The target is an SRPBCC family protein from Bacillaceae.

Target sequence: MIKVNVSVNINKPHQEIFAYIANFENNPKWQGGMLEATFTSDGPLQKGSTYEQVATFLGKKIYTSFEVIQFEKDHLIKINSVESSFPITVTRIVEPKAAGTKVSAIVEGDASKFFKVAKGLLKAMVKHSVTSDYKRLKKLMGN

Starting minibinder: MTLEELKEMLESFLYQARRMMRIVAREIRETGDREELRELLADYQEFAGLAAEYERMLRRTKKALQ

Structure prediction before any mutation:
Amino acid sequence: MIKVNVSVNINKPHQEIFAYIANFENNPKWQGGMLEATFTSDGPLQKGSTYEQVATFLGKKIYTSFEVIQFEKDHLIKINSVESSFPITVTRIVEPKAAGTKVSAIVEGDASKFFKVAKGLLKAMVKHSVTSDYKRLKKLMGN
Amino acid sequence: MTLEELKEMLESFLYQARRMMRIVAREIRETGDREELRELLADYQEFAGLAAEYERMLRRTKKALQ
Repeated sequence: MIKVNVSVNINKPHQEIFAYIANFENNPKWQGGMLEATFTSDGPLQKGSTYEQVATFLGKKIYTSFEVIQFEKDHLIKINSVESSFPITVTRIVEPKAAGTKVSAIVEGDASKFFKVAKGLLKAMVKHSVTSDYKRLKKLMGN
Repeated sequence: MTLEELKEMLESFLYQARRMMRIVAREIRETGDREELRELLADYQEFAGLAAEYERMLRRTKKALQ
């Protein structure tokens, strides 16, 4: 099991950032290699909401369906893979600070066999990729 | 797993670690942000450490194949 933890500070209200990242259909706008992301459930975002995505990573297309397993509006959203090439869990947290918002992500999974890469190397590659995604989010949301 | 298979696997890991070093080195040259630079330098060192480990393992594996 690989676990990666990253964070960035963004000079926007945490509610605005949460709303943006909780709309998973925005994922291609800020996540590198994300080709498509589409809600597959109806109604407002909540625990049990689902979406599917197609992403590229390390030269492979990855098809994943996710379910929201924990939802705390304007604070925390946790998603777990339901149908995927390898299990993934992602936790996203927004925390208001005296200046701006701390945005954190925890990415958990083990794709070493799928990518045929040693776990230590894969962890470093995933950390770099996720860090780059959150830097893009920071630039997109702008100050 | 055979020694030849291990050699090929280590060659692949070494290639990937060195590729990441090149990507991060480019990002280091391109960044104008001090905090980002510090993070990228740490990333570079992590990939360099992995590459050095795979180089050592590959040398031992090649010696065992002689």

All structures and outcomes here are computed, not measured, and real binding may differ.

## Design 1: V24→A + L50→K

Binding with V24→A + L50→K is predicted to worsen sharply against the template, our best design so far, which for now is the starting sequence. In the template, V24 on helix 1 grazes the target's H128, and L50 on helix 2 rests on its L121. The variant has no reliable bound structure, but a charged lysine beside a greasy leucine is a plausible cause.

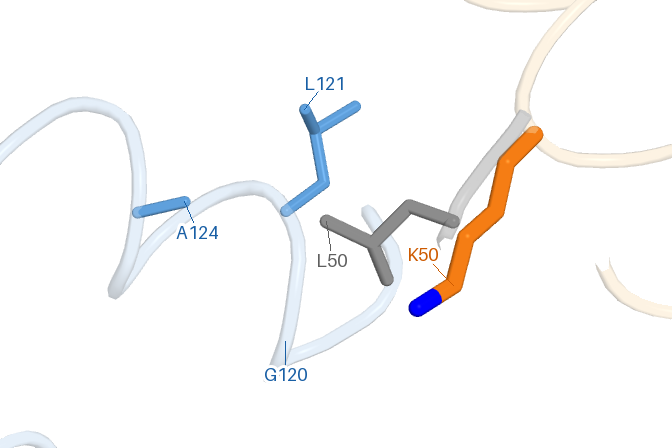
L50→K near the target's G120, L121 and A124, with the old side chain in gray, the new one in orange and target residues in blue. Throughout, dashed lines are the polar contacts of just the one model drawn; a bond that most other predictions lack is treated as absent in the text.

## Design 2: M20→L + Y54→I

The M20→L + Y54→I variant is expected to bind much less tightly than the template. M20 spans the target's M125 and H128, whereas leucine keeps only M125. At binder position 54, isoleucine trades the target's L121 for V117. Other contacts rearrange too, with the binder's F13 moving from V117 to L121. These shorter, branched side chains may fit the surface less well.

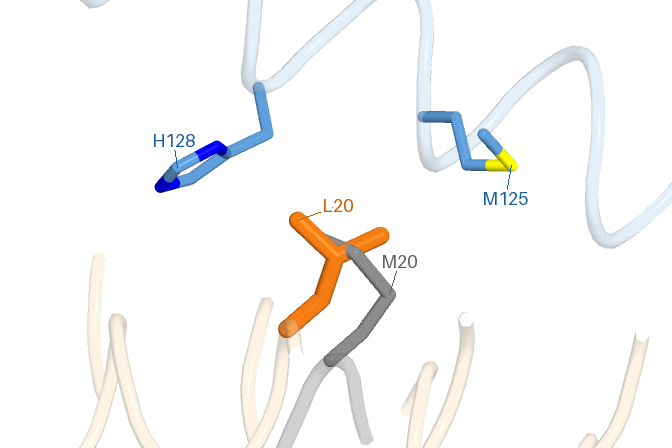
M20→L beside the target's M125 and H128.

## Design 3: A17→S + E27→K

There is reason to expect that A17→S + E27→K makes binding far weaker. The model cannot place this variant with confidence. Serine adds a polar group where A17 brushes the target's L121, and lysine replaces a glutamate that hydrogen-bonds to the target's H128. Either could be costly.

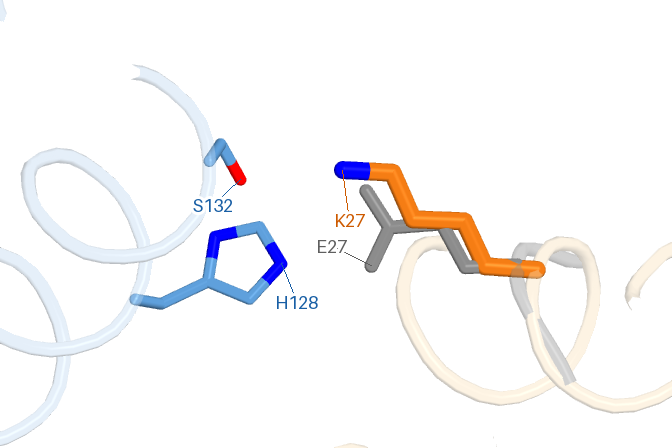
E27→K laid onto the template's pose, near the target's H128 and S132.

## Design 4: A17→M + F47→M

Predicted binding with A17→M + F47→M drops steeply, and no dependable pose emerges. The template's F47, on helix 2, covers a hydrophobic patch formed by the target's L121, A124 and M125. Methionine is greasy but lacks that broad, rigid face. A methionine at binder position 17 might also crowd L121, which alanine only skims.

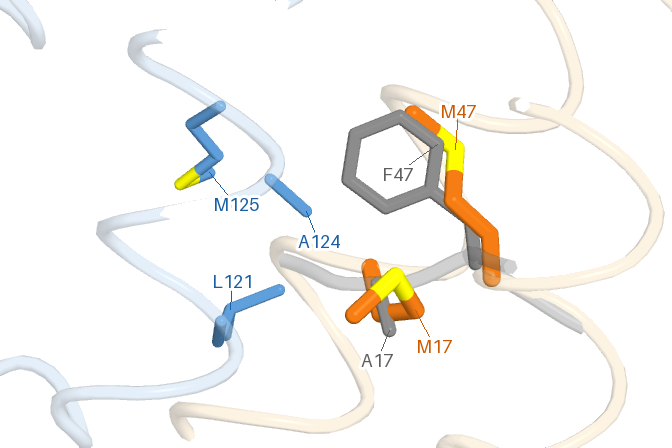
F47→M and A17→M laid onto the template's pose, by the target's L121, A124 and M125.

## Design 5: E39→Q + F47→L

The E39→Q + F47→L variant should bind far more loosely, according to the model, which leaves its position uncertain. Glutamine lacks the charge behind E39's salt bridge to the target's K135, and leucine offers less surface than F47 to the hydrophobic patch. We can't tell which matters more.

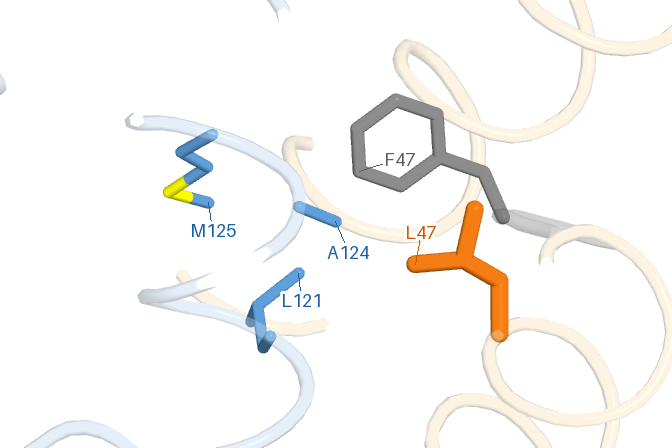
F47→L facing the target's L121, A124 and M125.

## Design 6: F13→I + F47→V

We can expect F13→I + F47→V to weaken binding greatly. In the template, F13 on helix 1 lies against the target's loop residues V117 and A118, while F47 covers the neighboring helix. The variant finds no convincing pose. Both replacements are smaller and beta-branched, so they probably reach less of the target and suit the binder's helices less well.

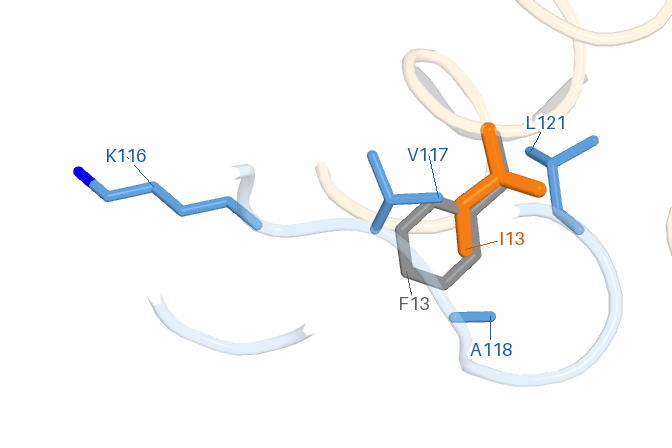
F13→I laid onto the template's pose, near the target's V117, A118 and L121.

## Design 7: E36→K + Y54→S

Binding with E36→K + Y54→S is modelled as much worse, with no trustworthy placement. E36 on helix 2 forms a salt bridge with the target's K135, and a lysine there would likely repel that partner. Serine, meanwhile, is too small to replace Y54's packing against the target's L121.

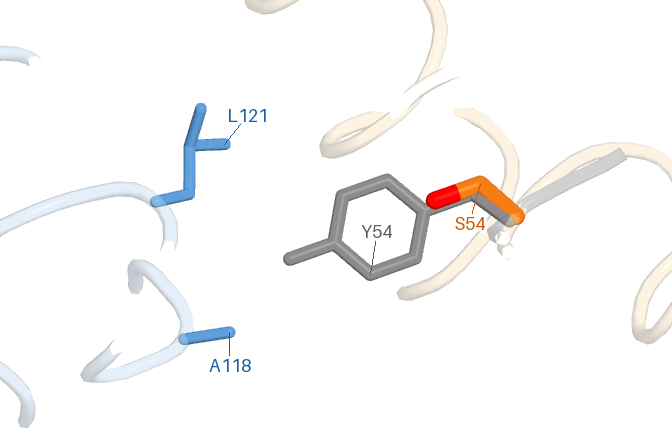
Y54→S laid onto the template's pose, near the target's A118 and L121.

## Design 8: F13→V + F47→I

The F13→V + F47→I variant is predicted to hold the target much less tightly. V13 keeps the target's V117 but swaps A118 for L121. I47 only brushes L121 and A124 and loses M125. The binder shifts, picking up contacts through its Q16, A17 and V24, but these apparently cannot make up for the missing rings.

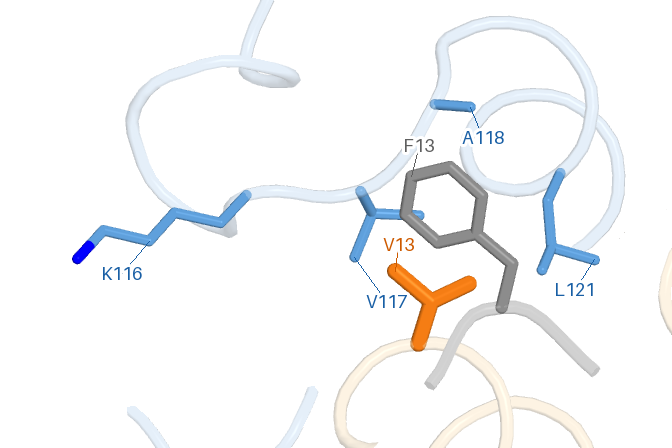
F13→V beside the target's V117, A118 and L121.

## Design 9: Q16→W + I23→E

The model suggests that Q16→W + I23→E leaves binding about the same, so the template stays. On helix 1, tryptophan keeps Q16's contact with the target's M125 and extends to L58 and G59 in a loop. E23 skims the target's H128, just as isoleucine does. There seems to be room for a large ring here, though the pair brings no net gain.

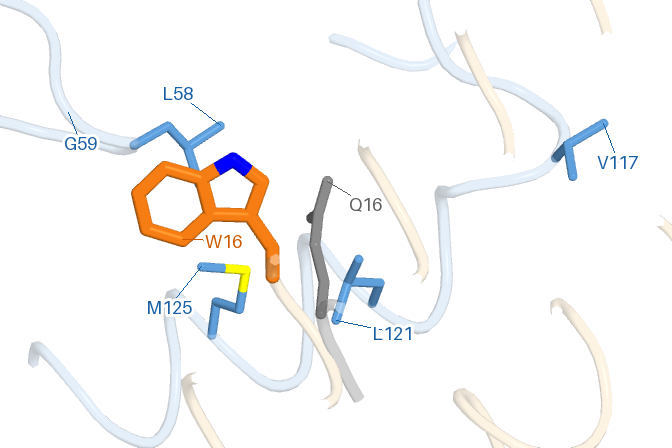
Q16→W with the target's L58, G59 and M125.

## Design 10: F13→Y + E36→D

Binding with F13→Y + E36→D is predicted to improve, and this becomes the template. Y13 still lies on the target's V117 and A118, and D36 still packs against its K135 and forms the salt bridge. Both mutations preserve the existing chemistry, an aromatic ring and a negative charge. The unchanged contacts don't explain the gain or show which mutation provides it.

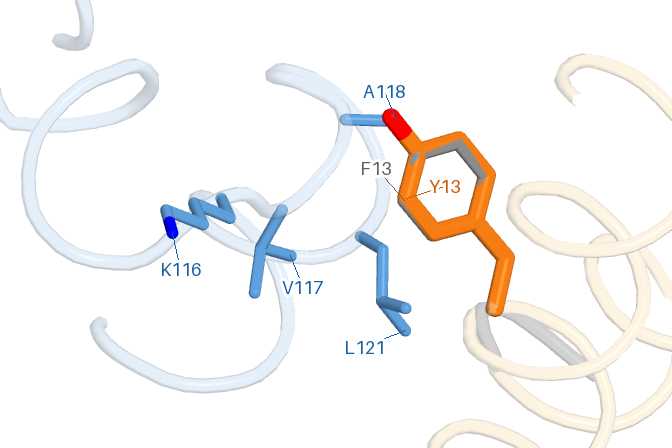
F13→Y against the target's V117 and A118.

## Design 11: E46→Y + Y54→I

The E46→Y + Y54→I variant is expected to bind far less tightly than the new template. Y46 on helix 2 touches the target's A124 as glutamate does, but I54 nearly loses L121, and the binder shifts. Y54→I also appears in design 2, which suggests that the tyrosine's reach matters, although neither design tests it alone.

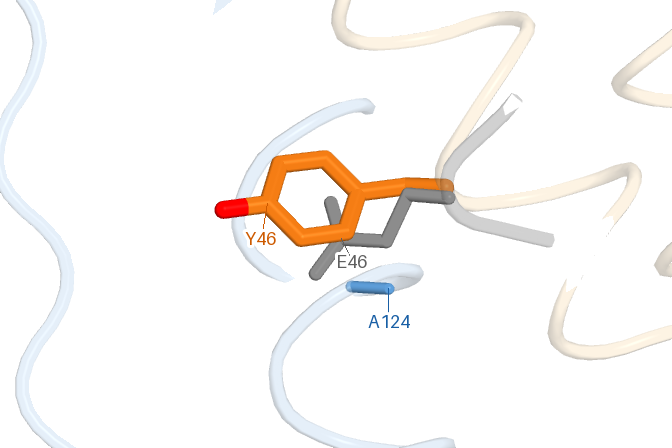
E46→Y beside the target's A124.

## Design 12: M20→F + E27→R

There is reason to expect that M20→F + E27→R makes binding much weaker. F20 keeps the target's M125 and H128 and adds L58, while the binder's Q16 loses M125. R27 packs on H128 and retains the hydrogen bond, and the binder's D43 gains one to the same histidine. However, R27 brings a positive charge close to the target's R136. That repulsion, or crowding by F20, may outweigh the added contacts.

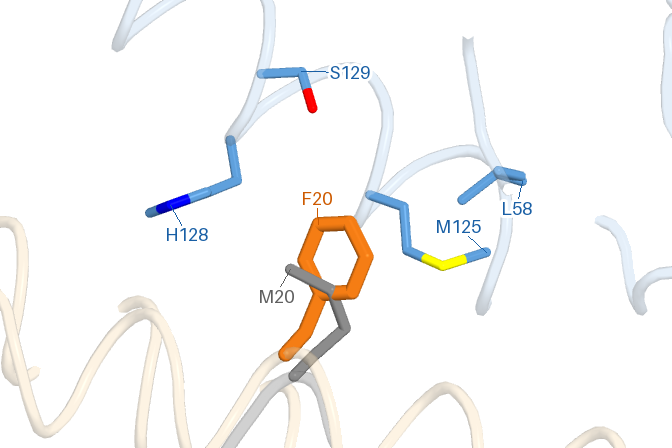
M20→F among the target's L58, M125 and H128.

## Design 13: E27→F + Y54→N

Computed binding with E27→F + Y54→N falls a long way, and the model settles on no clear pose. Phenylalanine cannot make E27's hydrogen bond to the target's H128, and small, polar asparagine is a poor substitute for Y54 on its L121. Each site probably gets the opposite of the chemistry it prefers.

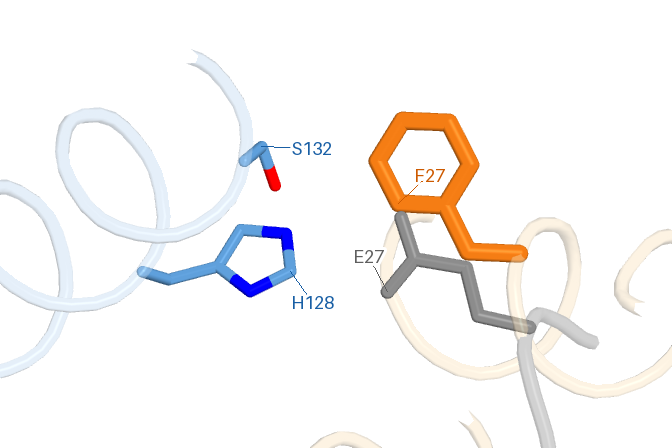
E27→F near the target's H128 and S132.

## Design 14: Q16→R + F47→Y

The Q16→R + F47→Y variant is predicted to be a far weaker binder, with no reliable placement. In this template, F47 touches the target's H128 as well as L121, A124 and M125. Tyrosine keeps the ring but may push a hydroxyl into that largely nonpolar patch. Arginine could also be responsible, since it adds a charge where Q16 meets the target's M125.

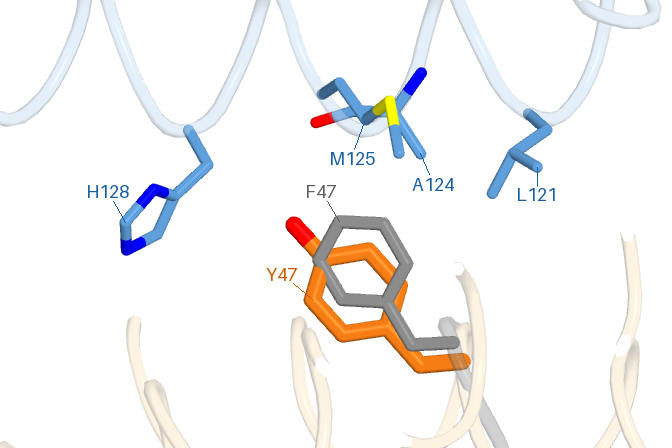
F47→Y laid onto the template's pose, by the target's L121, A124, M125 and H128.

## Design 15: E27→M + T61→V

We can expect E27→M + T61→V to weaken binding considerably. M27 leans on the target's H128 without E27's hydrogen bond. The binder's D43 picks up a hydrogen bond to H128 but gives up its salt bridge to the target's K127. Position 61 on helix 2 makes no lasting contact either way, so losing the glutamate is the likelier cause.

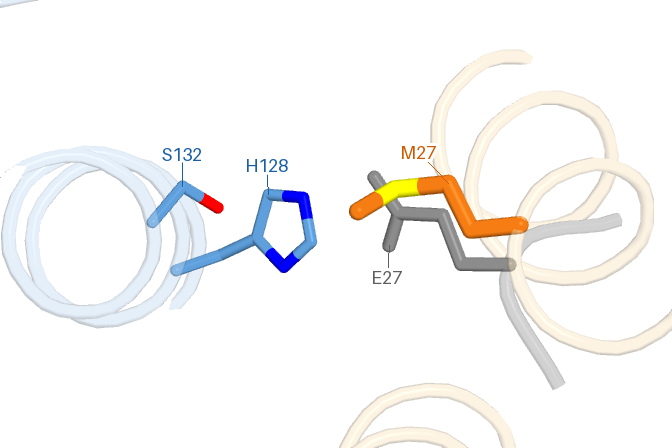
E27→M next to the target's H128 and S132.

## Design 16: M20→T + D43→L

Binding with M20→T + D43→L is predicted to worsen greatly, and the bound arrangement is uncertain. Threonine is probably too short to span the target's M125 and H128 as M20 does. Leucine on helix 2 cannot supply D43's salt bridge to the target's K127.

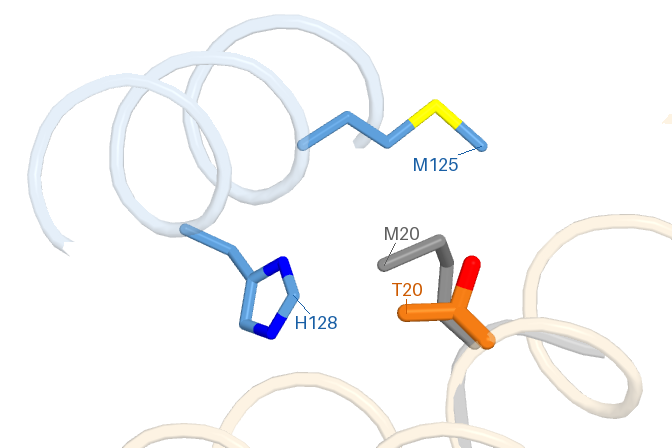
M20→T laid onto the template's pose, near the target's M125 and H128.

## Design 17: M9→A + S12→N

The M9→A + S12→N variant is expected to bind more tightly and takes over as the template. Neither original residue, both on helix 1, touches the target consistently, and A9 doesn't either. N12 just reaches the target's K116 and V117. Its amide could suit the exposed backbone of that loop, but so light a contact hardly explains the gain.

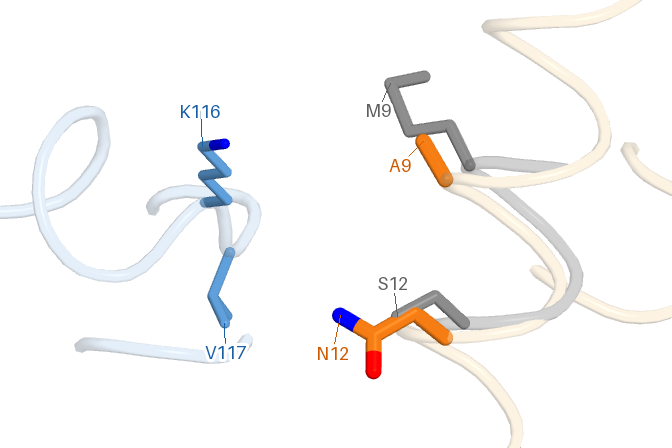
S12→N and M9→A near the target's K116 and V117.

## Design 18: N12→F + R60→E

The model gives reason to expect weaker binding from N12→F + R60→E. F12 loses asparagine's light touch on the target's K116 and V117, while position 60 on helix 2 stays out of steady contact. The loop may prefer a polar neighbor, though the charge reversal could also affect the binder itself.

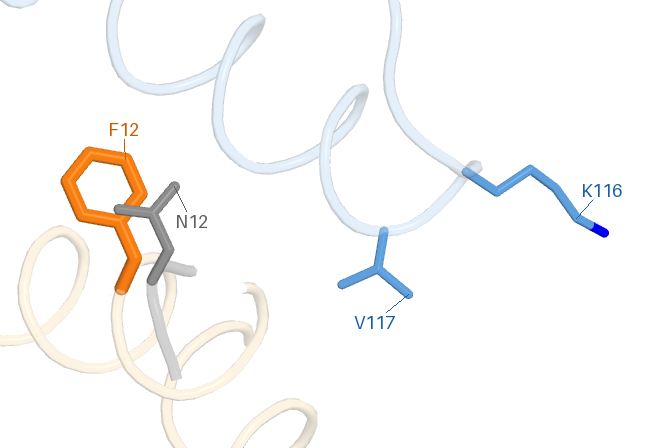
N12→F near the target's K116 and V117.

## Design 19: L50→F + E53→K

Binding with L50→F + E53→K is predicted to improve, and both mutations are kept. F50 holds leucine's contact with the target's L121 and extends over G120, where the lack of a side chain plausibly leaves room for a flat ring. Position 53 on helix 2 has no steady contact before or after, though it may contribute indirectly. The gain comes even as the binder's D43 loses its salt bridge to the target's K127 and its E46 leaves A124.

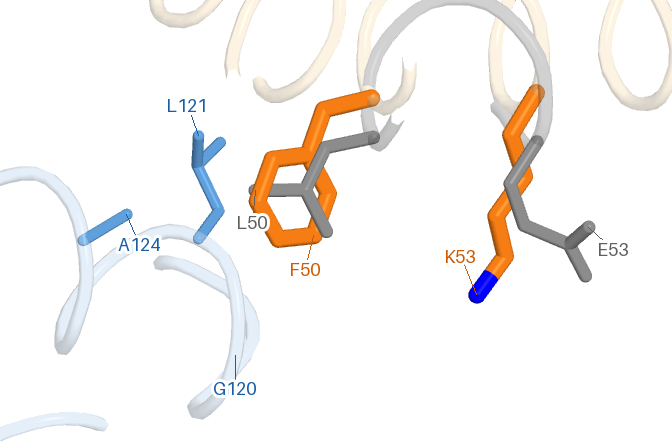
L50→F and E53→K, with the target's G120, L121 and A124.

## What the predictions favor

Design 19 is the best overall, carrying M9→A + S12→N + F13→Y + E36→D + L50→F + E53→K. It is predicted to bind far better than the start, with a confidently modelled interface.

Final sequence: MTLEELKEALENYLYQARRMMRIVAREIRETGDREDLRELLADYQEFAGFAAKYERMLRRTKKALQ

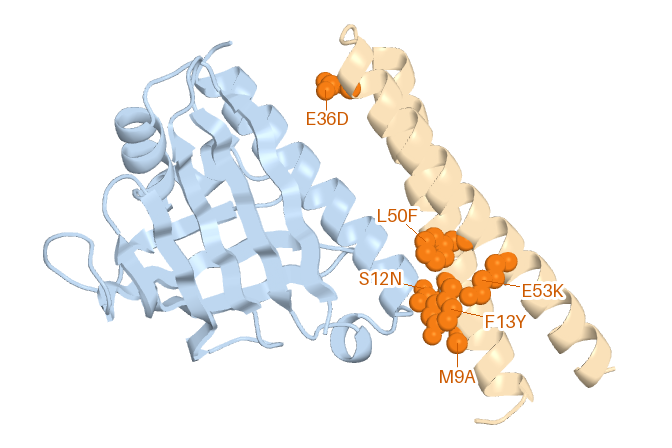
The final complex, with the target in pale blue, the binder in pale orange and side chains that differ from the start as orange spheres.

Because the mutations come in pairs, preferences at single positions are inferences. The predictions favor aromatic rings over the target's hydrophobic stretch from V117 to M125. The binder's F47 covers L121, A124 and M125, its F50 covers G120 and L121, its Y54 also meets L121, and its Y13 lies on V117 and A118. Beside them, the binder's flexible M20 spans M125 and H128, and Q16 touches M125.

Around this core, the model favors polar partners. The binder's E27 hydrogen-bonds to the target's H128, and its acidic D36 and E39 pair with K135. In the final structure, its N12 hydrogen-bonds to the backbone of the target's K116. The salt bridge to K127 appears dispensable.

The changes to avoid are smaller, non-aromatic side chains at binder positions 13, 47 and 54, and positive charges at 27, 36 and 50. Every design that replaces M20, E27, F47 or Y54 is predicted to bind far worse, even when it makes new contacts.